Client: The target is the HicA toxin from Pseudomonadota, the toxin half of a bacterial toxin–antitoxin pair. The binder is a 90-residue minibinder. Here are the two sequences we start from.
Target: MKSRHRKTLEAIFRTPTSAAVVFSDIEALVIHLGGQVLEREGSRVRLVLGDVQWRCHRPPSGKEAKKYQVEEAREFLQRAGVEP
Starting binder: QQQELQQAAQRIIEFARAELGEKELKEFEAALRRITREGDSIVFRFAGGITVRFLARLRRVIQRARLRLIALGSYDAKTIRAVVRQEPLQ

Backbone model:
Amino acid sequence: MKSRHRKTLEAIFRTPTSAAVVFSDIEALVIHLGGQVLEREGSRVRLVLGDVQWRCHRPPSGKEAKKYQVEEAREFLQRAGVEP
Amino acid sequence: QQQELQQAAQRIIEFARAELGEKELKEFEAALRRITREGDSIVFRFAGGITVRFLARLRRVIQRARLRLIALGSYDAKTIRAVVRQEPLQ
């Protein structure tokens, strides 16, 4: 449903930076937008959308992204041409 | 070769049966569209939209089947692509 991914996108861009964005929702959003999640060693992942990449660490399953990760995700999406 | 592809596919289906409830298993089986080989990787294509729950279950099934998920993404507007390899021996 578009409203769920829309809500994730809006939450990523909300100011002040939200601590409530679940990391897997960011991954699902990126895949929905036509991107990829590349699995790396340990908890490392690389999200790719168009020509833009974001390297980060996936937290334990079901956990929220740290605030700095939400800020990085916002920058990643902006660079990829995605806006709320 | 072709035999490795069949064995990996069989393992994923067997562990999906062990890991998923009846409804989720039917969704998993119905979503699976194609299994191909690309180099030293096995590529699964699934129909349907991306949900957090589907991603979590797919990762678990692949891990339990002793396979390594390398990449997960959209193949086209309606198809998800999962690239998988054999776990290296330790």
How does the starting design sit on the target?

Consultant: Two parts of the binder do most of the work. Its third strand runs beside a target strand: the backbones of Ile70, Leu72 and Ser74 pair with the target's Glu39, Val37 and Gly35. The side chain of Ser74 also hydrogen-bonds to the backbone of the target's Ile31, and Leu69 rests against the target's Glu39. The second part is the third helix with the loop before it. Ile50 and Leu55 cover the target's Ala28 and Ile31, Val52 lies against the target's Ser24 and Asp25, and Arg59 forms salt bridges with the target's Glu27 and Glu39, although the target's Arg58, also positive, is close by. All of this is computed: a model predicts each structure, and the same model's rating of the interface tells us whether binding should improve, so nothing here has been measured.

Client: Take a double mutation first: valine in place of Leu55 and lysine in place of Gly73. What do the old residues do?

Consultant: Leu55 covers the target's Ala28 and Ile31, while Gly73 lightly touches the target's Ile31, Gly35 and Gln36. The variant is predicted to destabilize the complex strongly, so the baseline stays as it is. The model finds no reliable placement for it, which leaves no new contacts to read. A long, charged lysine where there was no side chain may be hard to fit, but the valine changed too, and the blame can't be divided.

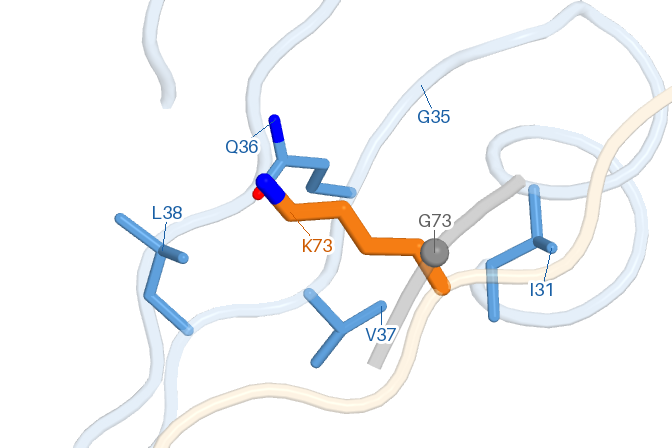
Lysine (orange) in place of Gly73 (gray), laid onto the starting design's pose, with the target's Ile31, Gly35, Gln36, Val37 and Leu38 in blue. Here and below, any dashes link polar atoms that lie close in one sampled model; a bond that most other predictions lack is treated as absent in the text.

Client: What about aspartate in place of Ser74?

Consultant: Ser74 makes the side-chain hydrogen bond to the backbone of the target's Ile31, rests on the target's Gly34 and pairs with the target's Gly35 through its backbone. With aspartate, the complex is predicted to bind far more weakly, and the baseline is kept. The predicted pose can't be trusted, so the fate of those contacts is unknown. A likely reason is that aspartate brings a negative charge to a spot that held a small, neutral side chain.

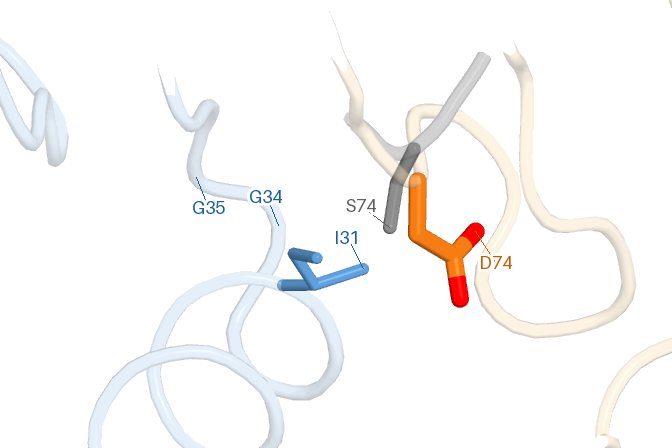
Aspartate in place of Ser74, near the target's Ile31, Gly34 and Gly35.

Client: Next, proline in place of Leu69, on the same strand.

Consultant: Leu69 lies against the target's Glu39. This mutation is predicted to destabilize the complex strongly, and the baseline doesn't change. Again the model can't place the binder with confidence. Proline has no backbone NH to give and fits poorly in strands, so it probably disturbs the strand itself as well as removing the leucine.

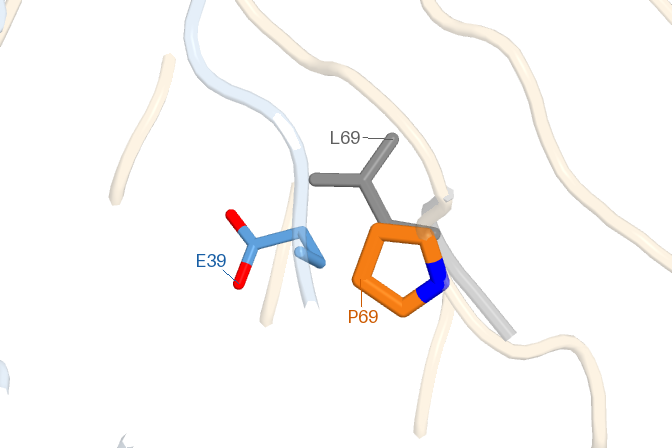
Proline in place of Leu69, laid onto the starting design's pose, with the target's Glu39.

Client: And glutamate in place of Leu72?

Consultant: Leu72 packs against the target's Ile31, and its backbone pairs with the target's Val37. The variant is predicted to bind far more weakly; we keep the baseline. No dependable pose comes out. The probable cause is a charged side chain placed where a greasy one met the greasy Ile31.

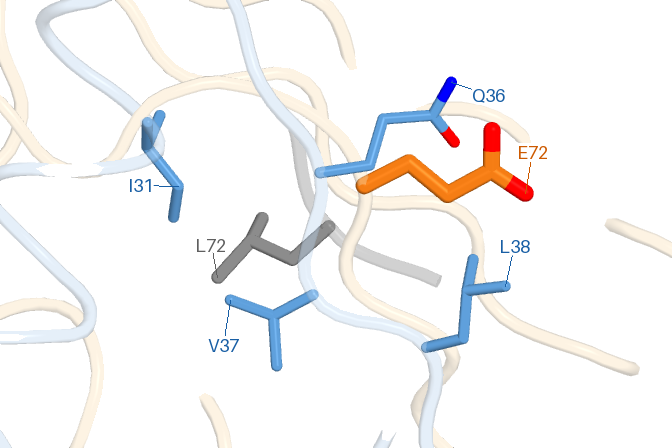
Glutamate in place of Leu72, laid onto the starting design's pose, with the target's Ile31, Gln36, Val37 and Leu38.

Client: Try histidine in place of Ile70.

Consultant: The only steady contact of Ile70 is through its backbone, which pairs with the target's Glu39. Histidine is predicted to destabilize the complex strongly, so it isn't carried forward. The new pose is too uncertain to interpret. Since the known contact is a backbone one, it doesn't directly explain the loss; swapping a greasy side chain for a polar ring is a plausible cause, no more.

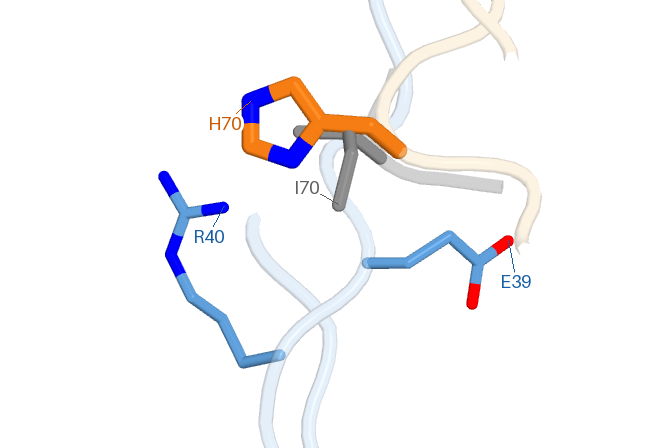
Histidine in place of Ile70, near the target's Glu39 and Arg40.

Client: Back to Leu69, this time with glycine in its place.

Consultant: The leucine is still there in the baseline, resting on the target's Glu39. Glycine is predicted to bind more weakly, a plain loss, and the baseline stands. The model doesn't commit to a pose here either. Glycine has no side chain to cover Glu39 and makes a strand more flexible, and either could contribute.

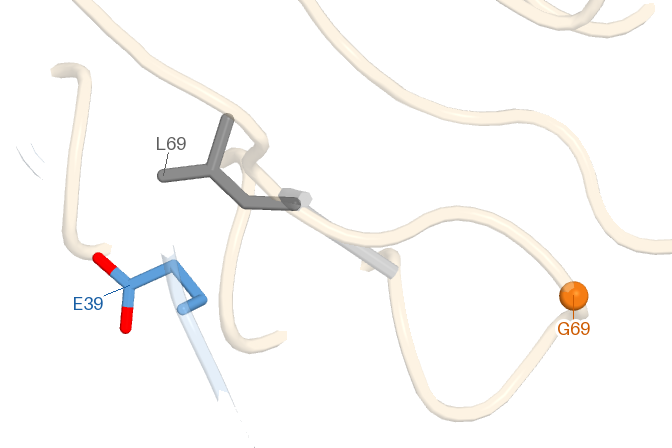
Glycine in place of Leu69, laid onto the starting design's pose, with the target's Glu39.

Client: Leu72 again: what if phenylalanine replaces it, so the side chain stays greasy but grows?

Consultant: The leucine packs on the target's Ile31 and pairs through its backbone with the target's Val37. The variant is predicted to destabilize the complex, clearly though not drastically, and the baseline remains. Its contacts can't be read with confidence. Phenylalanine is still greasy, so the likelier problem is the size or shape of the ring.

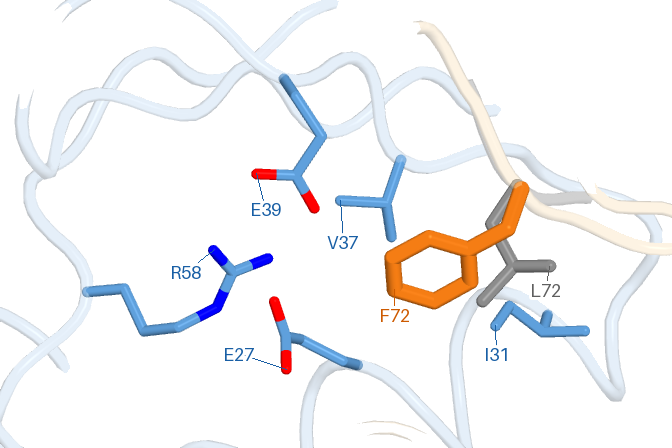
Phenylalanine in place of Leu72, near the target's Glu27, Ile31, Val37, Glu39 and Arg58.

Client: Now the helix: leucine in place of Ala56.

Consultant: Ala56 has no steady contact with the target. This mutation is predicted to stabilize the complex strongly, and it becomes the new baseline. Yet Leu56 only grazes the target's Ser24 and Ser61, while Leu55 loses its hold on the target's Ile31 and Leu69 its contact with the target's Glu39. The contacts therefore don't account for the gain. A larger greasy side chain might steady the binder itself, but that is a guess.

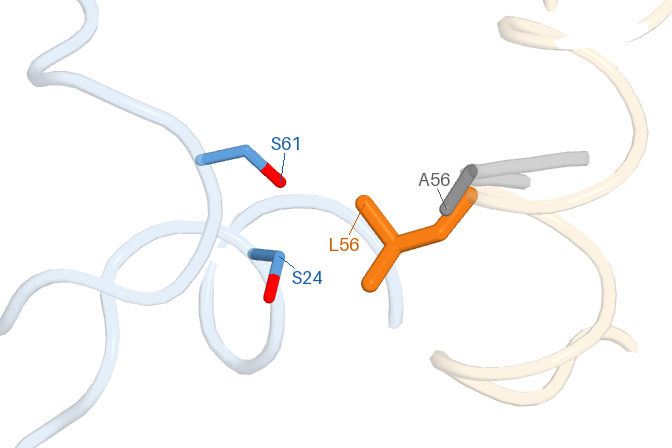
Leucine in place of Ala56, near the target's Ser24 and Ser61.

Client: On that baseline, a pair: valine in place of Ile35 and isoleucine in place of Leu72.

Consultant: Ile35 is on the binder's first strand and has no steady target contact; Leu72 has its usual place on the target's Ile31 and beside Val37. Together the two mutations are predicted to bind more tightly, and both are carried forward. Val35 still doesn't reach the target, and Ile72 keeps both contacts of the leucine. Elsewhere, Leu69 regains the target's Glu39 and Ala71 now rests on the target's Leu38. Both changes keep greasy, branched side chains in strands, which such residues generally suit, but nothing separates their shares.

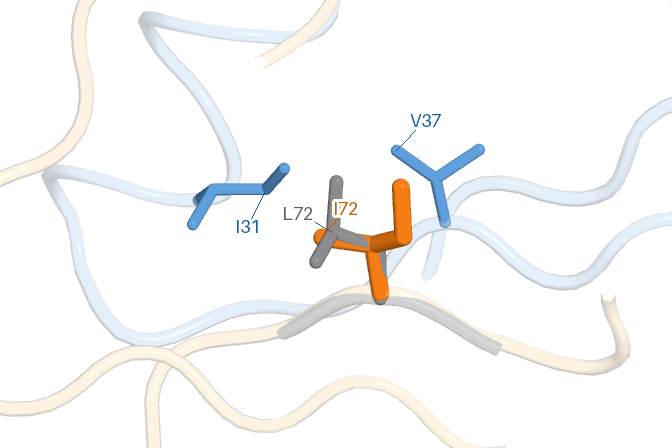
Isoleucine in place of Leu72, near the target's Ile31 and Val37.

Client: What does glutamine do in place of Arg53?

Consultant: Arg53 is on the third helix and makes no steady contact with the target. Even so, the variant is predicted to destabilize the complex strongly, and the baseline is unchanged. No trustworthy pose is available. Glutamine removes a positive charge, but the contacts don't show why that should matter so much.

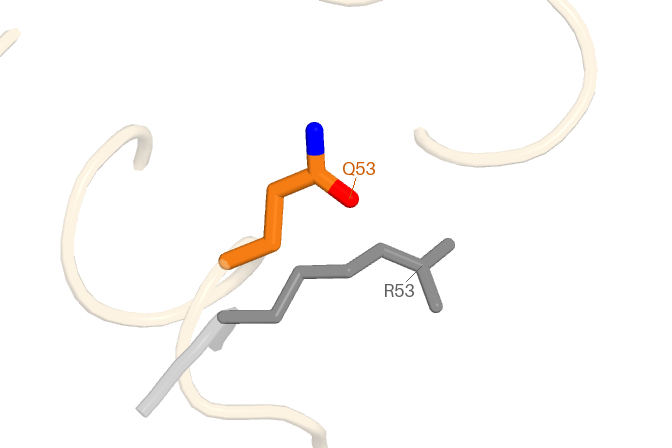
Glutamine in place of Arg53, laid onto the baseline's pose, with no target residue close enough to draw.

Client: With isoleucine now at 72, how about phenylalanine in place of Ile72?

Consultant: Ile72 packs on the target's Ile31 and pairs with Val37 through its backbone. Phenylalanine is predicted to bind more weakly, so isoleucine stays in the baseline. This time the pose is readable: the ring keeps both contacts and adds packing on Val37, but the binder shifts. Val52 gains the target's Glu27 and Ala28, and the backbone of Ser74 gains a hydrogen bond to Gln36, while Ile50 loses its backbone hydrogen bond to the target's His5 and its packing on Ala28 and Ile31. The bulky ring probably costs more in the surrounding fit than it earns locally.

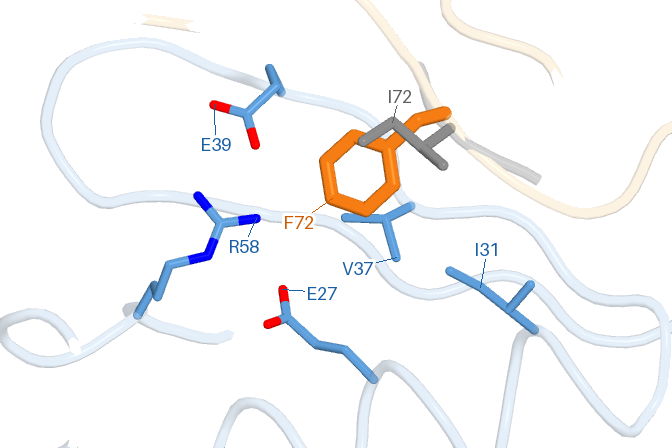
Phenylalanine in place of Ile72, near the target's Glu27, Ile31, Val37, Glu39 and Arg58.

Client: And histidine in place of Leu56?

Consultant: Leu56 just brushes the target's Ser24 and Ser61. The swap is predicted to leave binding essentially unchanged, and the baseline keeps its leucine. His56 hydrogen-bonds to the target's Ser24, and the side chain of Ser74 regains its bond to the backbone of Ile31, but Ala71 loses the target's Leu38. These gains and losses may roughly cancel.

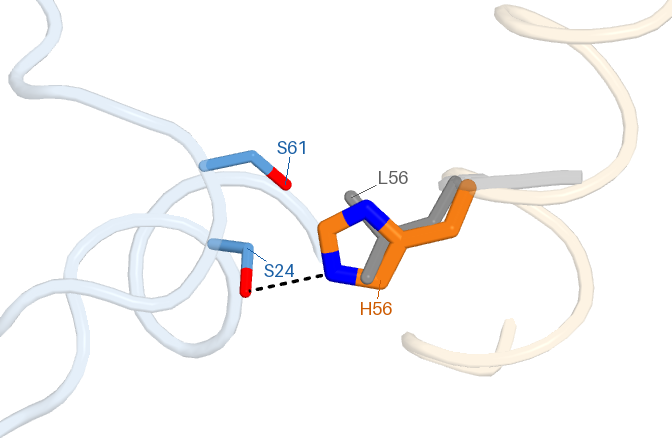
Histidine in place of Leu56, near the target's Ser24 and Ser61.

Client: Consider tryptophan in place of Arg59.

Consultant: Arg59 bridges to the target's Glu27 and Glu39, with the target's Arg58 nearby. Tryptophan is predicted to destabilize the complex strongly, and the arginine stays. The model gives no firm pose. Tryptophan carries no charge to answer the two glutamates, which probably explains much of the loss.

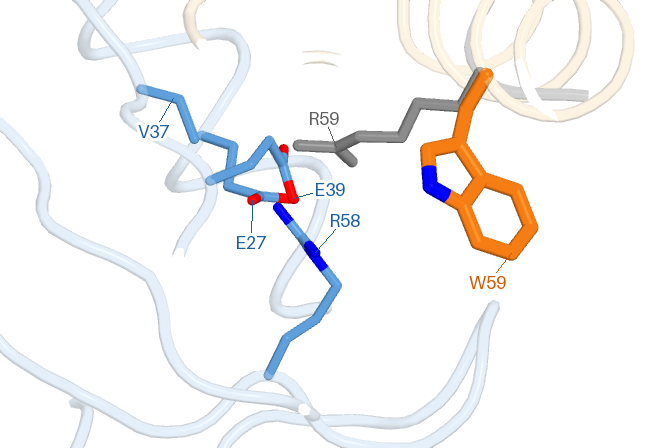
Tryptophan in place of Arg59, laid onto the baseline's pose, with the target's Glu27, Val37, Glu39 and Arg58.

Client: Then the loop: serine in place of Ile50.

Consultant: Ile50 packs on the target's Ala28, Ile31 and His32, and its backbone hydrogen-bonds to His5. The variant is predicted to bind more weakly, and the baseline holds. Ser50 keeps only His32. Serine is small and polar, so it likely covers this greasy patch poorly.

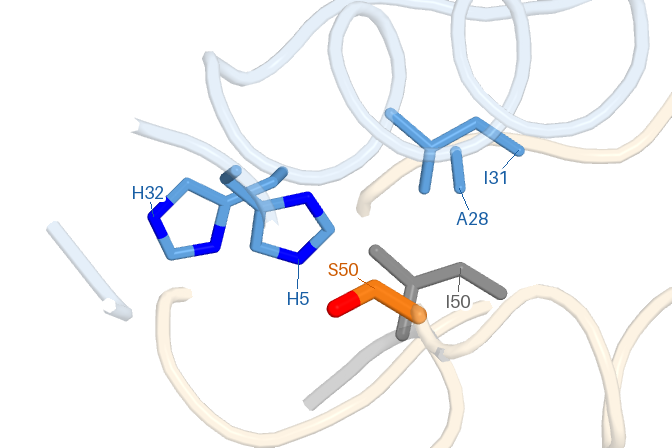
Serine in place of Ile50, near the target's His5, Ala28, Ile31 and His32.

Client: Phenylalanine in place of Leu67, at the start of the third strand?

Consultant: Leu67 has no steady contact with the target. The mutation is predicted to stabilize the complex, a plain gain, and Phe67 joins the baseline. It doesn't touch the target either, and Arg59 even loses its salt bridge with the target's Glu39 while keeping the one with Glu27. The interface contacts leave the gain unexplained; any benefit may come from within the binder.

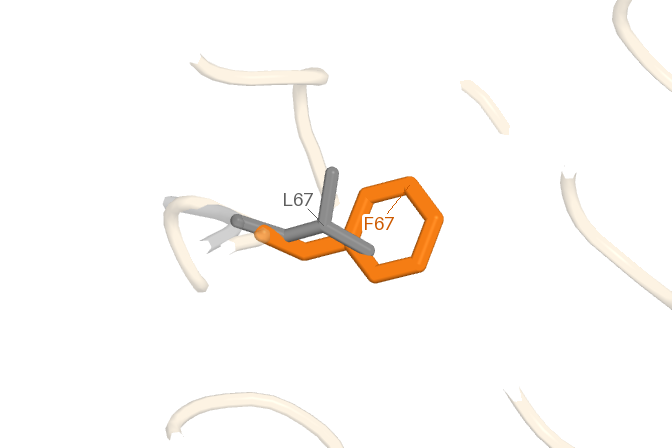
Phenylalanine in place of Leu67, with no target residue close enough to draw.

Client: What of isoleucine in place of Arg81, on the fourth strand?

Consultant: Arg81 makes slight contact with the target's Gln36. Isoleucine is predicted to bind more weakly, and the baseline doesn't move. The touch on Gln36 goes, and Ser74 trades the target's Gly34 for Ile31, although Arg59 regains its bridge to Glu39. Losing a charged, polar side chain beside a polar glutamine may play a part, but the mixed contacts don't settle it.

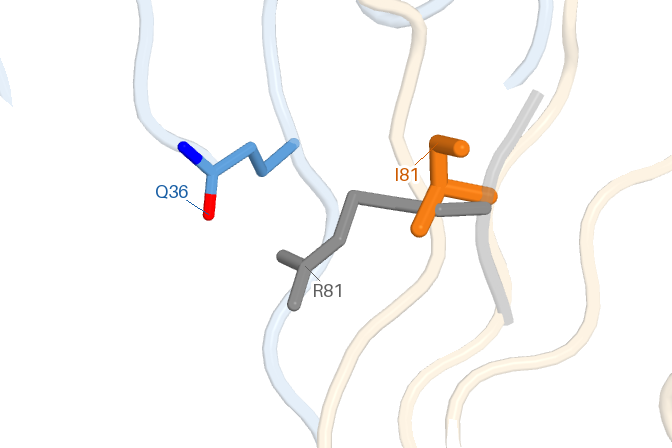
Isoleucine in place of Arg81, near the target's Gln36.

Client: Another pair: methionine in place of Leu56 together with phenylalanine in place of Ile72.

Consultant: Leu56 lightly meets the target's Ser24, and Ile72 holds its place on Ile31 and beside Val37. The double variant is predicted to destabilize the complex strongly, so neither change is kept. Met56 grazes Ser24 and Ser61, Phe72 keeps both of the isoleucine's contacts, and Arg59 regains Glu39, while Leu55 loses the target's Glu27. Those contacts don't explain so large a drop. Phenylalanine at 72 was already unfavorable alone on the earlier baseline; what methionine adds is unclear.

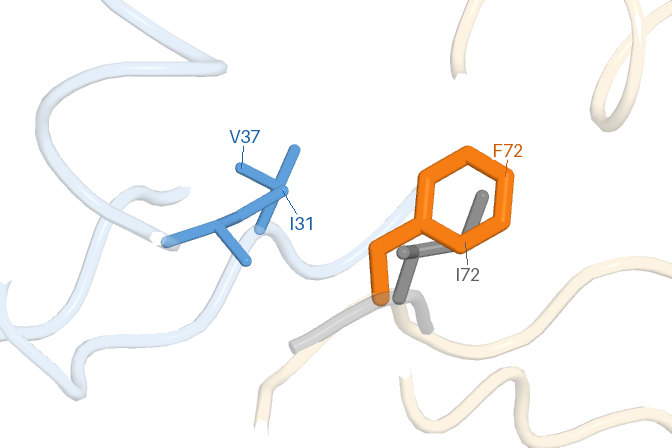
Phenylalanine in place of Ile72, from the double variant, near the target's Ile31 and Val37.

Client: Serine in place of Gly73, with nothing else changed?

Consultant: Gly73 lightly touches the target's Ile31, Gly35 and Gln36. Serine is predicted to bind more weakly, and the glycine remains in the baseline. Ser73 packs on Gln36 and Arg59 regains Glu39, but Ala71 loses the target's Leu38, and Ser74 loses both its packing on Gly34 and its backbone pairing with Gly35. Even a small added side chain seems to disturb the neighboring strand contacts.

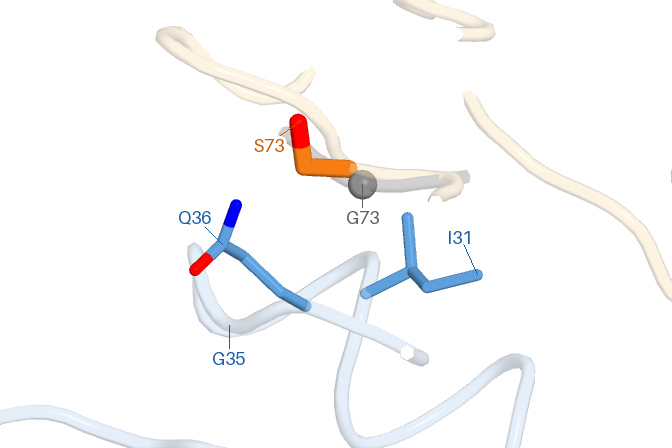
Serine in place of Gly73, near the target's Ile31, Gly35 and Gln36.

Client: And methionine in place of Ile50?

Consultant: Ile50 has its packing on the target's Ala28, Ile31 and His32, plus the backbone hydrogen bond to His5. Methionine is predicted to bind about as well, with no real change, so the baseline keeps isoleucine. Met50 holds everything except His32, and Arg59 regains its bridge to Glu39. Methionine is also greasy and fairly large, which probably lets it stand in.

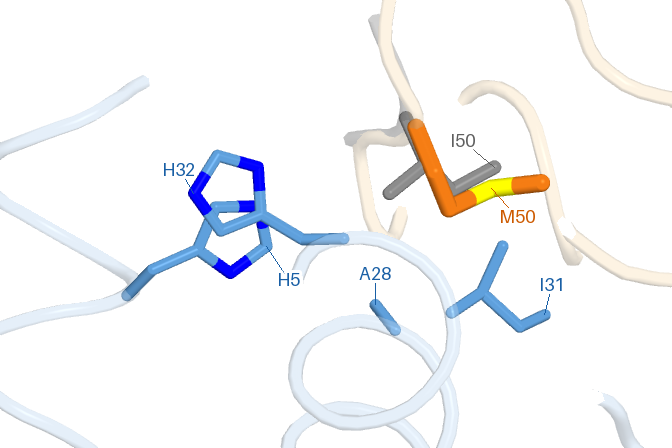
Methionine in place of Ile50, near the target's His5, Ala28, Ile31 and His32.

Client: Which design comes out best overall?

Consultant: The one with valine at 35, leucine at 56, phenylalanine at 67 and isoleucine at 72. It is predicted to bind far more tightly than the starting design, in a pose the model is confident about.
Final binder: QQQELQQAAQRIIEFARAELGEKELKEFEAALRRVTREGDSIVFRFAGGITVRFLLRLRRVIQRARFRLIAIGSYDAKTIRAVVRQEPLQ

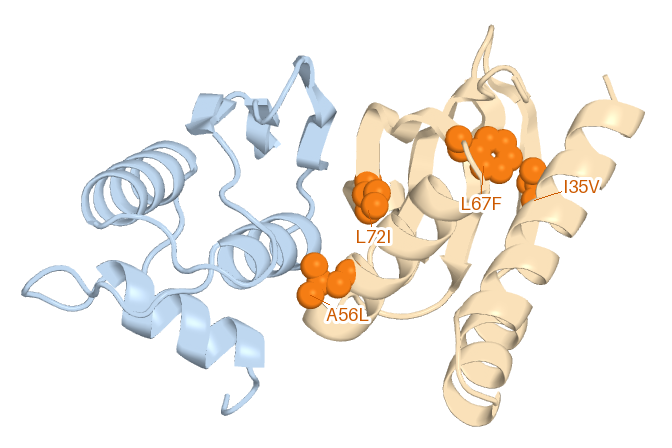
The whole final complex, target in pale blue and binder in pale orange, with the side chains that differ from the start as orange spheres.

Client: So what does this target want from a binder?

Consultant: The predictions favor a strand laid beside the target's Gln36 to Glu39, with a greasy patch over its helix residues Ala28 and Ile31. At 72, use a medium-sized aliphatic side chain: leucine works, and isoleucine is in the best design, though its gain came together with valine at 35. Avoid charge there, and avoid phenylalanine. Position 50 wants a sizeable greasy residue, isoleucine or methionine, rather than serine. Leucine at 69 is favored over glycine and especially proline.

Keep Arg59 facing the target's Glu27; its bridge to Glu39 comes and goes without tracking predicted binding. Keep serine rather than aspartate at 74, and isoleucine rather than histidine at 70. Glycine suits 73: serine alone is unfavorable, and lysine failed only alongside a change at 55, so its own cost is unproven, as is that of valine at 55.

Finally, look beyond direct contacts. Leucine at 56 and phenylalanine at 67 help in the predictions while barely meeting the target or missing it altogether, and histidine does as well as leucine at 56. Arg53 and Arg81 are best left alone, although the contacts don't fully say why. Whether any of these designs truly binds remains to be tested.